# Designing a minibinder against a DNA repair methyltransferase

How does a small helical protein hold on to a surface that mixes charges, polar groups and exposed hydrophobic side chains? Polar groups that leave water need new partners, while nonpolar ones need a close fit. This site poses both problems. It lies on the methylated-DNA–[protein]-cysteine S-methyltransferase of a Legionellales bacterium, and the binder is an 85-residue helical miniprotein.

Target sequence: MLNYSIISSPIGKLCVVKSNKGVRRILFANNYTFETYLQNNFPHEKIVKNNFELKKVSNQIHEYFDLSRKEFSLDIDIQLSSFYITALTKVIEIPYGETSSYKSIAIKTGNPNASRAVGNANANNPLPIIIPCHRVIANDGSIGGYGGGLQTKRFLLELEGSL

Starting binder: VLEVLGIKLTYDERRALLKEVADELEMRLVELEEAIDDADDEAEKAALDEEWDEAAEEFNTFNQLIQSDNYEAAVKFALDYRARQ

Co-folded model of the target and the binder:
């Protein structure tokens, strides 16, 4: 069973999804309703809107956007490959207001030639904002891609004072 | 027990199969990127780059099935992948 809540933010509405083990998804607004998206993406799960169950998650996201929180204290429930987990674990370690390069993350995974694979892991990050893939930029200082779009990535970097 | 393509899998067997295939697909991306970096010939590099894109699309499709708990489709994908190897 999954619980979800829809929250407002400066980057638009976000849908946060939680299992009994932790945060499972953060979704950016798109052309579909969040309910339609969840039904299509979790066809074998019971999915219930429950603002109370998501209160801790939504509060921390609001605190992040109002500049009173720089680190998250939330359990996460993600199912990823070994490299994917390793890469995103190194991304979590990037401090608020700092950036790292795809190359630097690849080196930290023990796969120094895997910068594109790190980029692919970032593009498929199930928990944007909480796992701060927006803090990973190209080695030449250019922003690179982002699953929520470049405008959102720029906003998050500017919010944190790193751009 | 899940049965796909005439194969019955326990929960643990299903999880192991999905993880093994996910790991193989993603490591293929890492290996292809290394091969691209090592290639000197532009035609070889372009062919490897196209192969990387195809491998990434294959991995991302599979990962989406796993992450959406579509275990029957994910197991079918994994078994089809194994049959091609």
């Amino acid at each position: 069973m999954l619980n979800y809540s829809i929250i407002s933010s400066p980057i638009g509405k976000l849908c946060v999804v939680k299992s009994n083990k932790g945060v499972r998804r953060i979704l950016f607004a798109n052309n579909y309703t969040f309910e339609t998206y969840l039904q299509n993406n979790f066809p074998h799960e019971k999915i219930v809107k429950n603002n109370f169950e998501l209160k801790k998650v939504s509060n921390q996201i609001h605190e992040y956007f109002d500049l009173s929180r720089k680190e998250f204290s939330l359990d996460i429930d993600i199912q990823l490959s070994s490299f994917y987990i390793t890469a995103l674990t190194k991304v979590i370690e990037i401090p608020y207001g700092e950036t790292s390069s795809y190359k630097s993350i690849a080196i930290k995974t023990g796969n120094p030639n895997a910068s594109r694979a790190v980029g692919n892991a970032n593009a498929n990050n199930p928990l944007p904002i909480i796992i701060p893939c927006h803090r990973v930029i190209a080695n030449d200082g250019s922003i690179g891609g982002y699953g929520g779009g470049l405008q959102t990535k720029r906003f998050l970097l500017e919010l944190e004072g790193s751009l | 027990v899940l049965e796909v393509l005439g194969i019955k899998l326990t929960y643990d067997e299903r999880r192991a199969l999905l993880k093994e295939v996910a790991d193989e697909l993603e490591m293929r991306l890492v290996e292809l990127e290394e091969a691209i970096d090592d290639a000197d010939d532009e035609a070889e590099k372009a062919a490897l780059d196209e192969e990387w894109d195809e491998a990434a699309e294959e991995f991302n499709t599979f990962n989406q099935l796993i992450q959406s708990d579509n275990y029957e489709a994910a197991v079918k994908f994994a078994l089809d992948y194994r049959a091609r190897q």

All structures and effects on binding described here are computed, not measured in an experiment.

Each trial changes the binder and is compared with the best design so far, initially the starting sequence.

## Polar contacts along helices 1 and 2

Trial 1. What happens with K19R in helix 1 and D49H in helix 2?

Result: The variant is predicted to bind more weakly and has no reliable pose. Beforehand, K19 hydrogen-bonds to target S82 and D49 forms a salt bridge with target R116. Histidine lacks the negative charge for that bridge, but either change could be responsible.

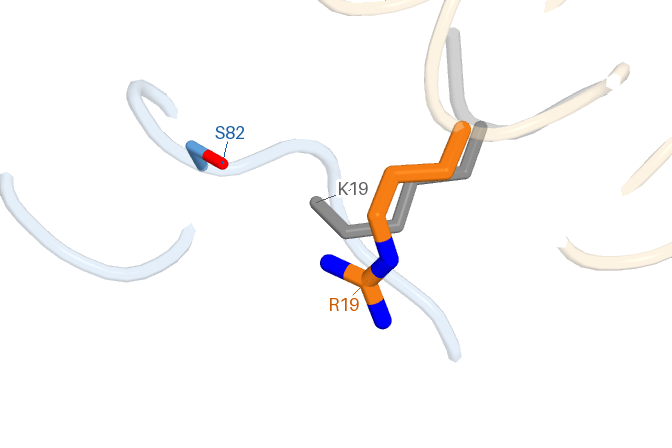
K19R beside target S82, with the old side chain in gray, the new one in orange and target residues in blue. Throughout, dashed lines are the polar contacts of just the one model drawn; the discussion ignores those that don't recur across predictions.

Trial 2. How do D53L and I66D, both in helix 2, affect the design?

Result: Predicted binding is essentially unchanged, and neither is kept. Leucine replaces a salt bridge to target R116 with a glancing contact, and aspartate gives up the packing on target Q79. Binder Q64 and S68 lose hydrogen bonds to target N41, while binder D69 gains contacts with target N41, F42 and H44, which may compensate.

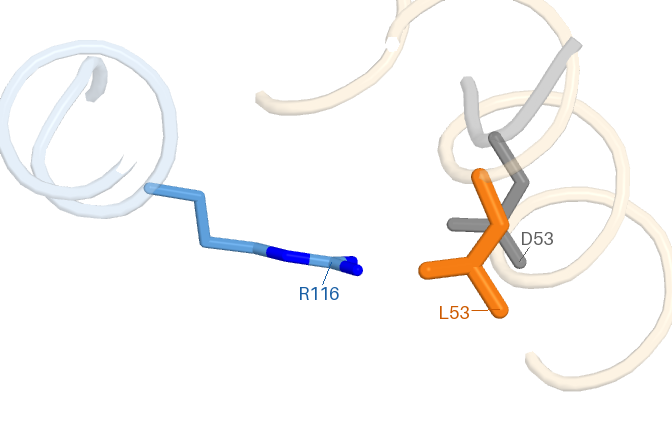
D53L with target R116.

Trial 3. What about E26Q and L29V in helix 1, with I66V and Q67N in helix 2?

Result: This combination scores below the starting design, and its placement is uncertain. L29 and Q67 only brush the target, and I66 rests on target Q79. E26 is more involved, hydrogen-bonding to target S81 and the Y84 backbone and packing on S81, F83 and Y84. Removing its charge is a plausible cause, though not an isolated one.

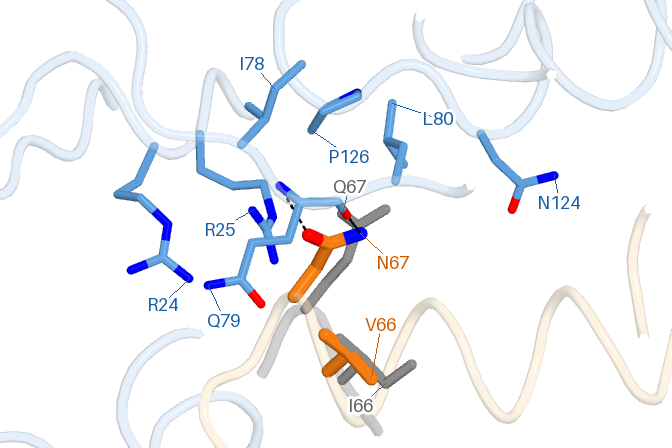
Q67N and I66V among target R24, R25, Q79, L80, N124 and P126.

Trial 4. What follows from D23E in helix 1 and D49Y in helix 2?

Result: Predicted binding is reduced, with no dependable model of the complex. D23 originally hydrogen-bonds to both the side chain and backbone of target S82, a geometry that a longer acid may not match. Tyrosine also removes the charge facing target R116, so the effects cannot be separated.

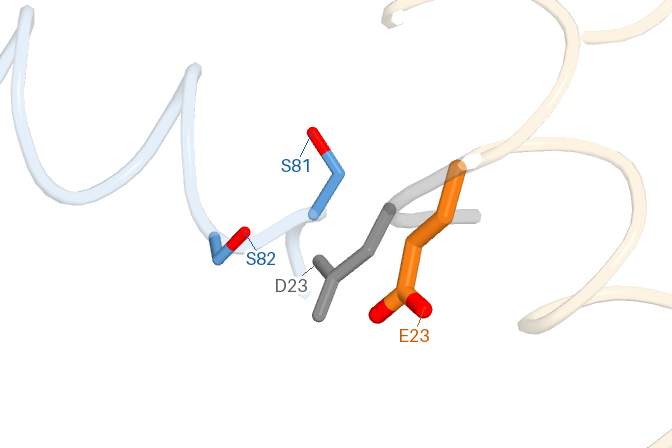
D23E next to target S81 and S82.

## Helix 3 and the face of helix 1

Trial 5. What does E72Y do in helix 3?

Result: It is predicted to be tolerated but is not adopted. Neither side chain makes a lasting target contact, which probably explains the indifference. Elsewhere, binder E33 stops packing on target S115.

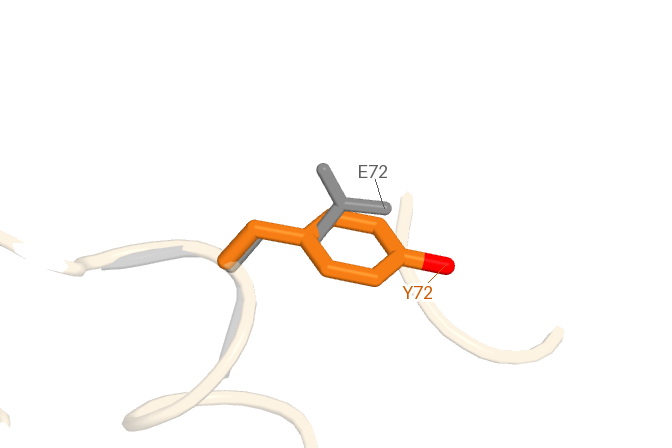
E72Y, with no target residue near enough to draw.

Trial 6. How does the design respond to K19R and E33T in helix 1?

Result: It is predicted to bind much more weakly, and no pose can be trusted. E33 normally lies along target N113 to R116 and hydrogen-bonds to the backbone of S115, R116 and A117. Backbone NH groups at the start of a helix suit a carboxylate, and threonine is short and uncharged. That is a likely explanation, although K19R may contribute.

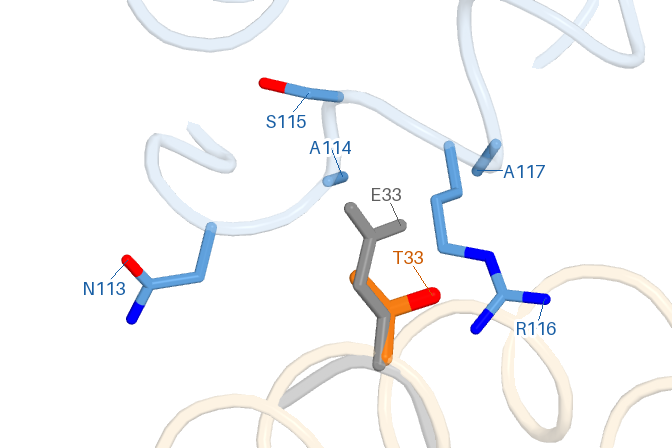
E33T laid onto the earlier design's pose, beside target N113 to A117.

Trial 7. What is the effect of E26Y in helix 1 with N60L in helix 2?

Result: The pair is predicted to be severely damaging, leaving the binding mode unresolved. Tyrosine puts a bulky ring in place of the carboxylate at target S81 and Y84. Leucine cannot make the hydrogen bonds that N60 forms with target N120 and N124. Either loss could leave polar groups without partners.

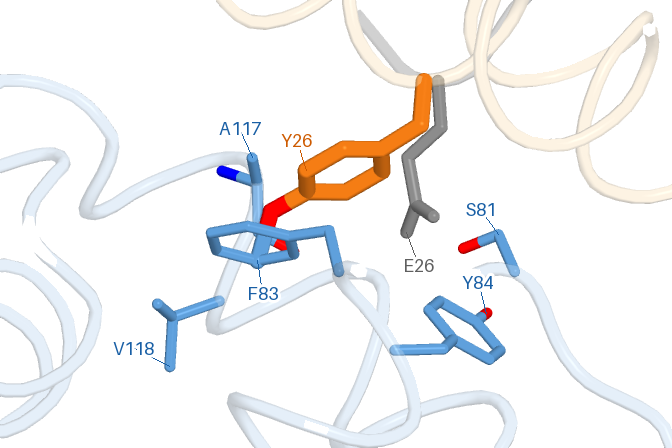
E26Y near target S81, F83, Y84, A117 and V118.

Trial 8. What does K19I do in helix 1?

Result: Predicted binding stays about the same, and lysine is retained. Isoleucine gives up the hydrogen bond to target S82 without finding another steady contact, and binder Q64 loses its bond to target N41. Both bonds appear dispensable here.

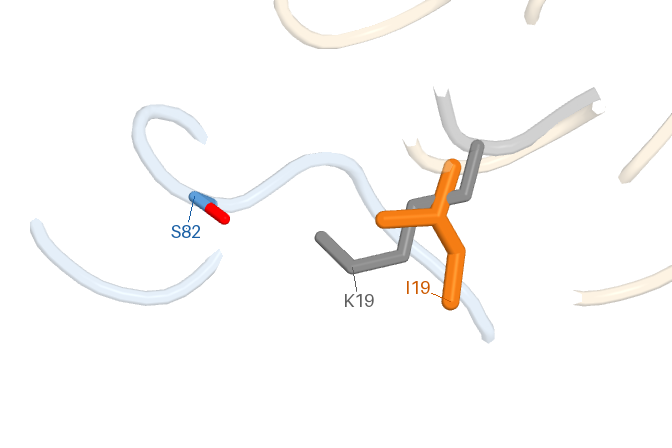
K19I with target S82.

## Helix 2 and the end of helix 1

Trial 9. How do W52F and I66V fare in helix 2?

Result: They score level with the starting design and are not carried forward. Phenylalanine packs on target R116 as tryptophan does, consistent with the affinity of aromatic rings for arginine in general. Valine only grazes target R24 and Q79, and binder Q64 again loses its bond to target N41.

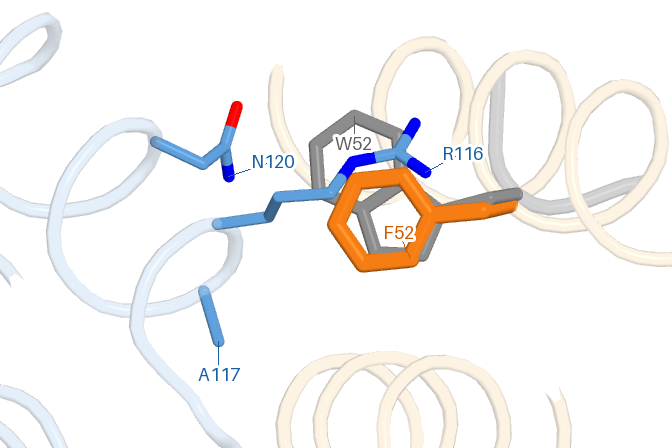
W52F beside target R116, A117 and N120.

Trial 10. What comes of E33R in helix 1 and S68L in helix 2?

Result: The variant scores far below the starting design and cannot be placed with confidence. Arginine brings positive charge to the backbone pocket that E33 occupies, right beside target R116. Leucine removes the hydroxyl of S68, a residue that hydrogen-bonds to the target N41 backbone. The charge reversal looks the harsher change, but this is an inference.

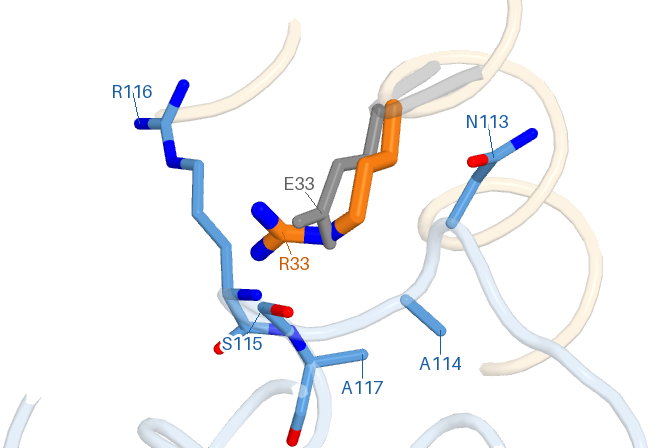
E33R laid onto the earlier design's pose, with target N113 to A117.

Trial 11. What happens with N63A in helix 2?

Result: The design is predicted to bind much more tightly and becomes the best design so far. N63 makes only marginal contact with target Q79, L80 and Y84, whereas alanine packs on L80. Binder A22 and F59 now also pack on target L80, F59 leaves target Y84, and binder D23 settles against target S81. Removing a poorly partnered amide probably lets a nonpolar pocket close around the target's leucine.

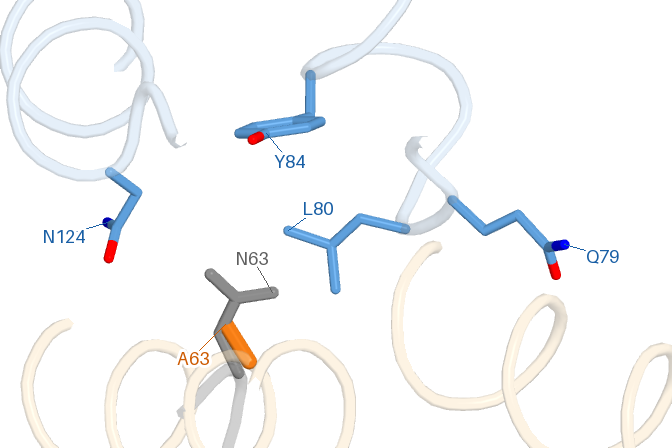
N63A among target Q79, L80, Y84 and N124.

Trial 12. With A63 in place, what do E34Q in helix 1 and S68N in helix 2 do?

Result: Predicted binding is improved, and both join the best design so far. E34 scarcely reaches target N113, but glutamine packs on it and forms a hydrogen bond. N68 preserves the serine's contacts with target N41, adds hydrogen bonds to R25 and the N41 side chain, and packs on F42. Binder N70 stops packing on target H44. Amides both donate and accept hydrogen bonds, which may suit these polar edges, though the credit cannot be divided.

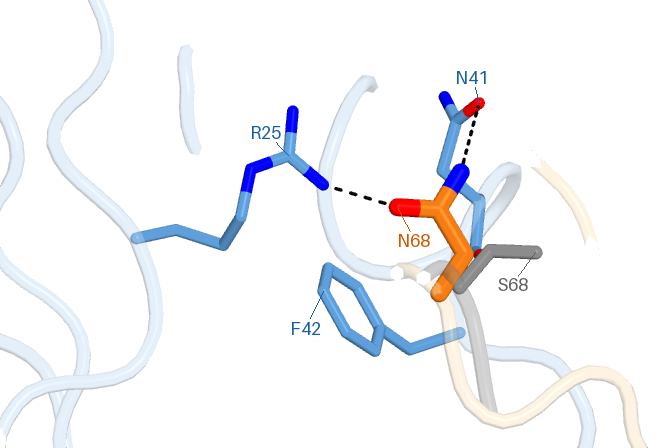
S68N with target R25, N41 and F42.

## Around target S82 and R116

Trial 13. What is the effect of E26M in helix 1?

Result: It is predicted to be damaging and is dropped. Methionine still packs on target F83 but loses the hydrogen bonds and packing at target S81 and Y84. Binder D23 also loses its bond to the target S82 side chain. This single change suggests that hydrophobic contact cannot replace the carboxylate.

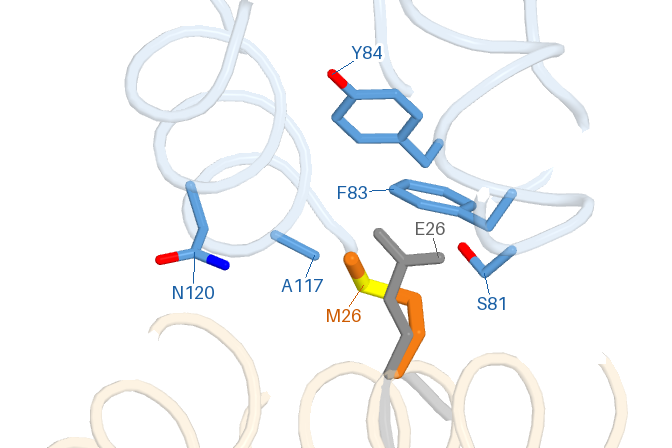
E26M near target S81, F83, Y84, A117 and N120.

Trial 14. What about K19A, E26R and I36M in helix 1, with W52E in helix 2?

Result: Predicted binding is greatly reduced, and the pose is unreliable. The changes remove the lysine facing target S82, reverse the charge at target S81 and Y84, and take away the ring lying on target R116. I36 has only a faint contact with that arginine to begin with. Trial 13 makes E26R a suspect, but not necessarily the only one.

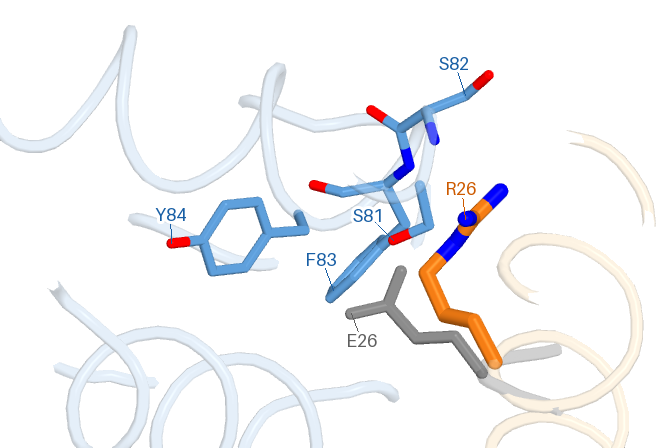
E26R laid onto the earlier design's pose, beside target S81 to Y84.

Trial 15. How does K19E fare in helix 1?

Result: It scores below the best design so far. Glutamate loses the hydrogen bond to target S82 and only skims target Q79. Isoleucine loses that bond without penalty in trial 8, so the negative charge may be the problem, perhaps through repulsion from binder D23 one turn away.

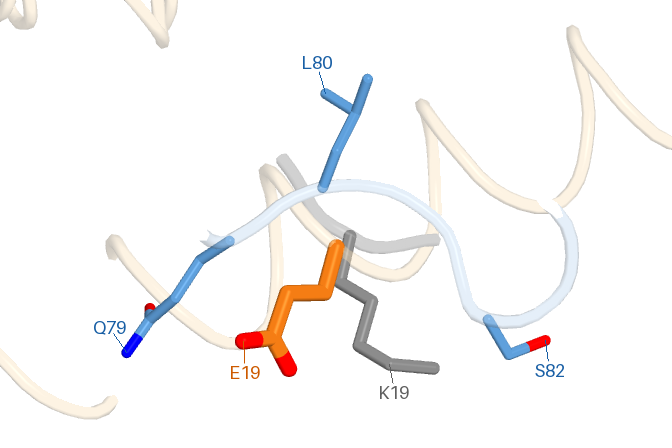
K19E with target Q79, L80 and S82.

Trial 16. What does W52Y do in helix 2?

Result: The variant is predicted to bind more weakly, so tryptophan stays. Tyrosine keeps the packing on target R116 and adds hydrogen bonds to the backbone of R116 and A117, so the contacts do not explain the loss. Since phenylalanine is tolerated in trial 9, the hydroxyl may be at fault, possibly competing with binder E33 for the same backbone.

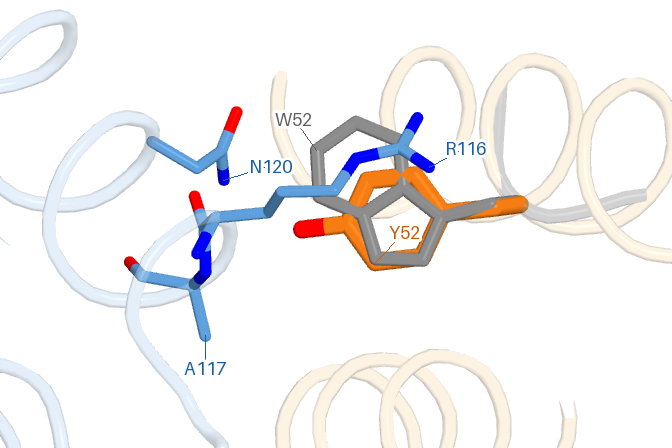
W52Y beside target R116, A117 and N120.

## From target F83 across to H44

Trial 17. What follows from V30L in helix 1, with D49E, A56E and Q67L in helix 2?

Result: The set is predicted to be advantageous and becomes the best design so far. L30 packs on target F83, whereas valine rests on A114. E49 maintains the salt bridge to target R116, and E56 turns a slight contact with target N120 into a hydrogen bond. Binder E26 gains a bond to the target F83 backbone, and binder Q64 gains one to target N124.

There are losses too. By this stage Q67 hydrogen-bonds to target R24, Y84 and N124 and packs on P126, while leucine touches them only lightly. Binder D53 loses its bridge to target R116, and binder E33 no longer packs on target N113 or S115. The gains seem to outweigh these costs, but no single change can take the credit.

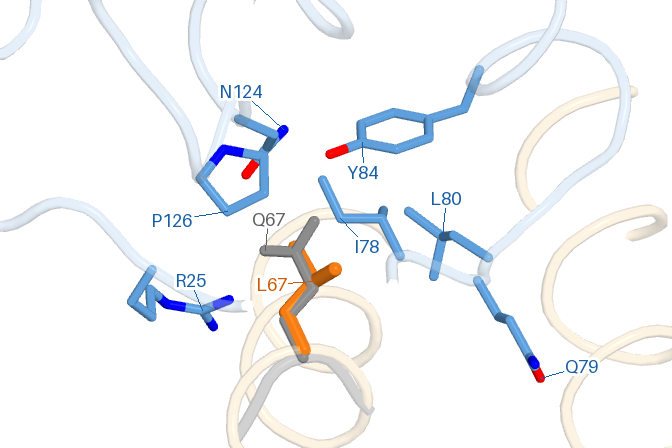
Q67L among target R25, I78, Q79, L80, Y84, N124 and P126.

Trial 18. What does E72Y do in helix 3 of this design?

Result: Predicted binding is about unchanged, and glutamate remains. Position 72 now packs on target H44, but both side chains do so, and the ring appears to add nothing.

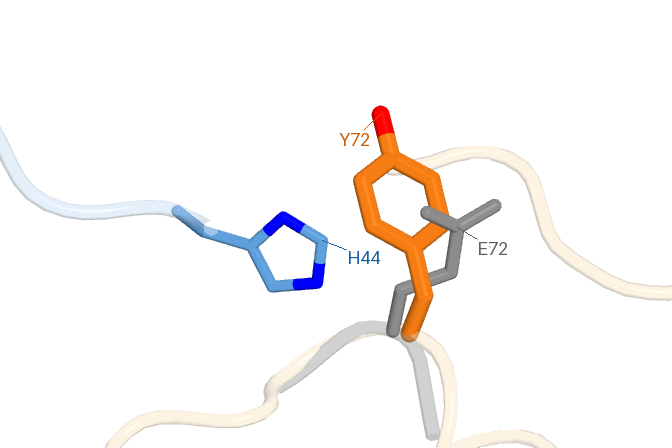
E72Y with target H44.

## The whole interface

The best design overall comes from trial 17 and carries V30L, E34Q, D49E, A56E, N63A, Q67L and S68N. It scores far above the starting design, and its modelled interface is confident.

Final binder: VLEVLGIKLTYDERRALLKEVADELEMRLLELEQAIDDADDEAEKAALEEEWDEAEEEFNTFAQLILNDNYEAAVKFALDYRARQ

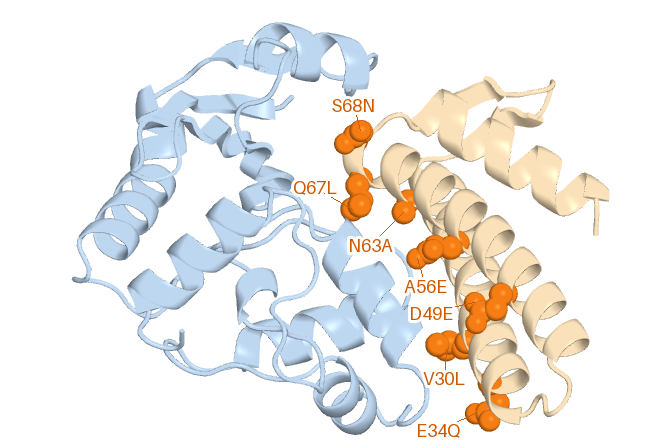
The final complex, with the target in pale blue, the binder in pale orange and side chains that differ from the start as orange spheres.

The predictions favor a nonpolar pocket for target L80, formed by binder A22, F59, A63 and I66. Small alanine at position 63 gives the clearest single gain.

They also favor carboxylates facing the target's backbone: binder E26 at F83 and Y84, E33 at S115 to A117, and D23 at S82. Only E26 is tested alone, so the case for the others is less direct. Target R116 is best served by tryptophan or phenylalanine at binder position 52, with an acid at 49.

Around these positions, the favored design places binder L30 on target F83 and supplies hydrogen-bonding partners: binder Q34 for target N113, E56 and N60 for target N120, N60 and Q64 for target N124, and N68 for target R25. Support for these comes from combined changes and modelled contacts. Binder positions 53, 66 and 72 appear more forgiving.

The predictions argue against replacing binder E26 or E33, restoring asparagine at 63, or placing glutamate at 19 or tyrosine at 52.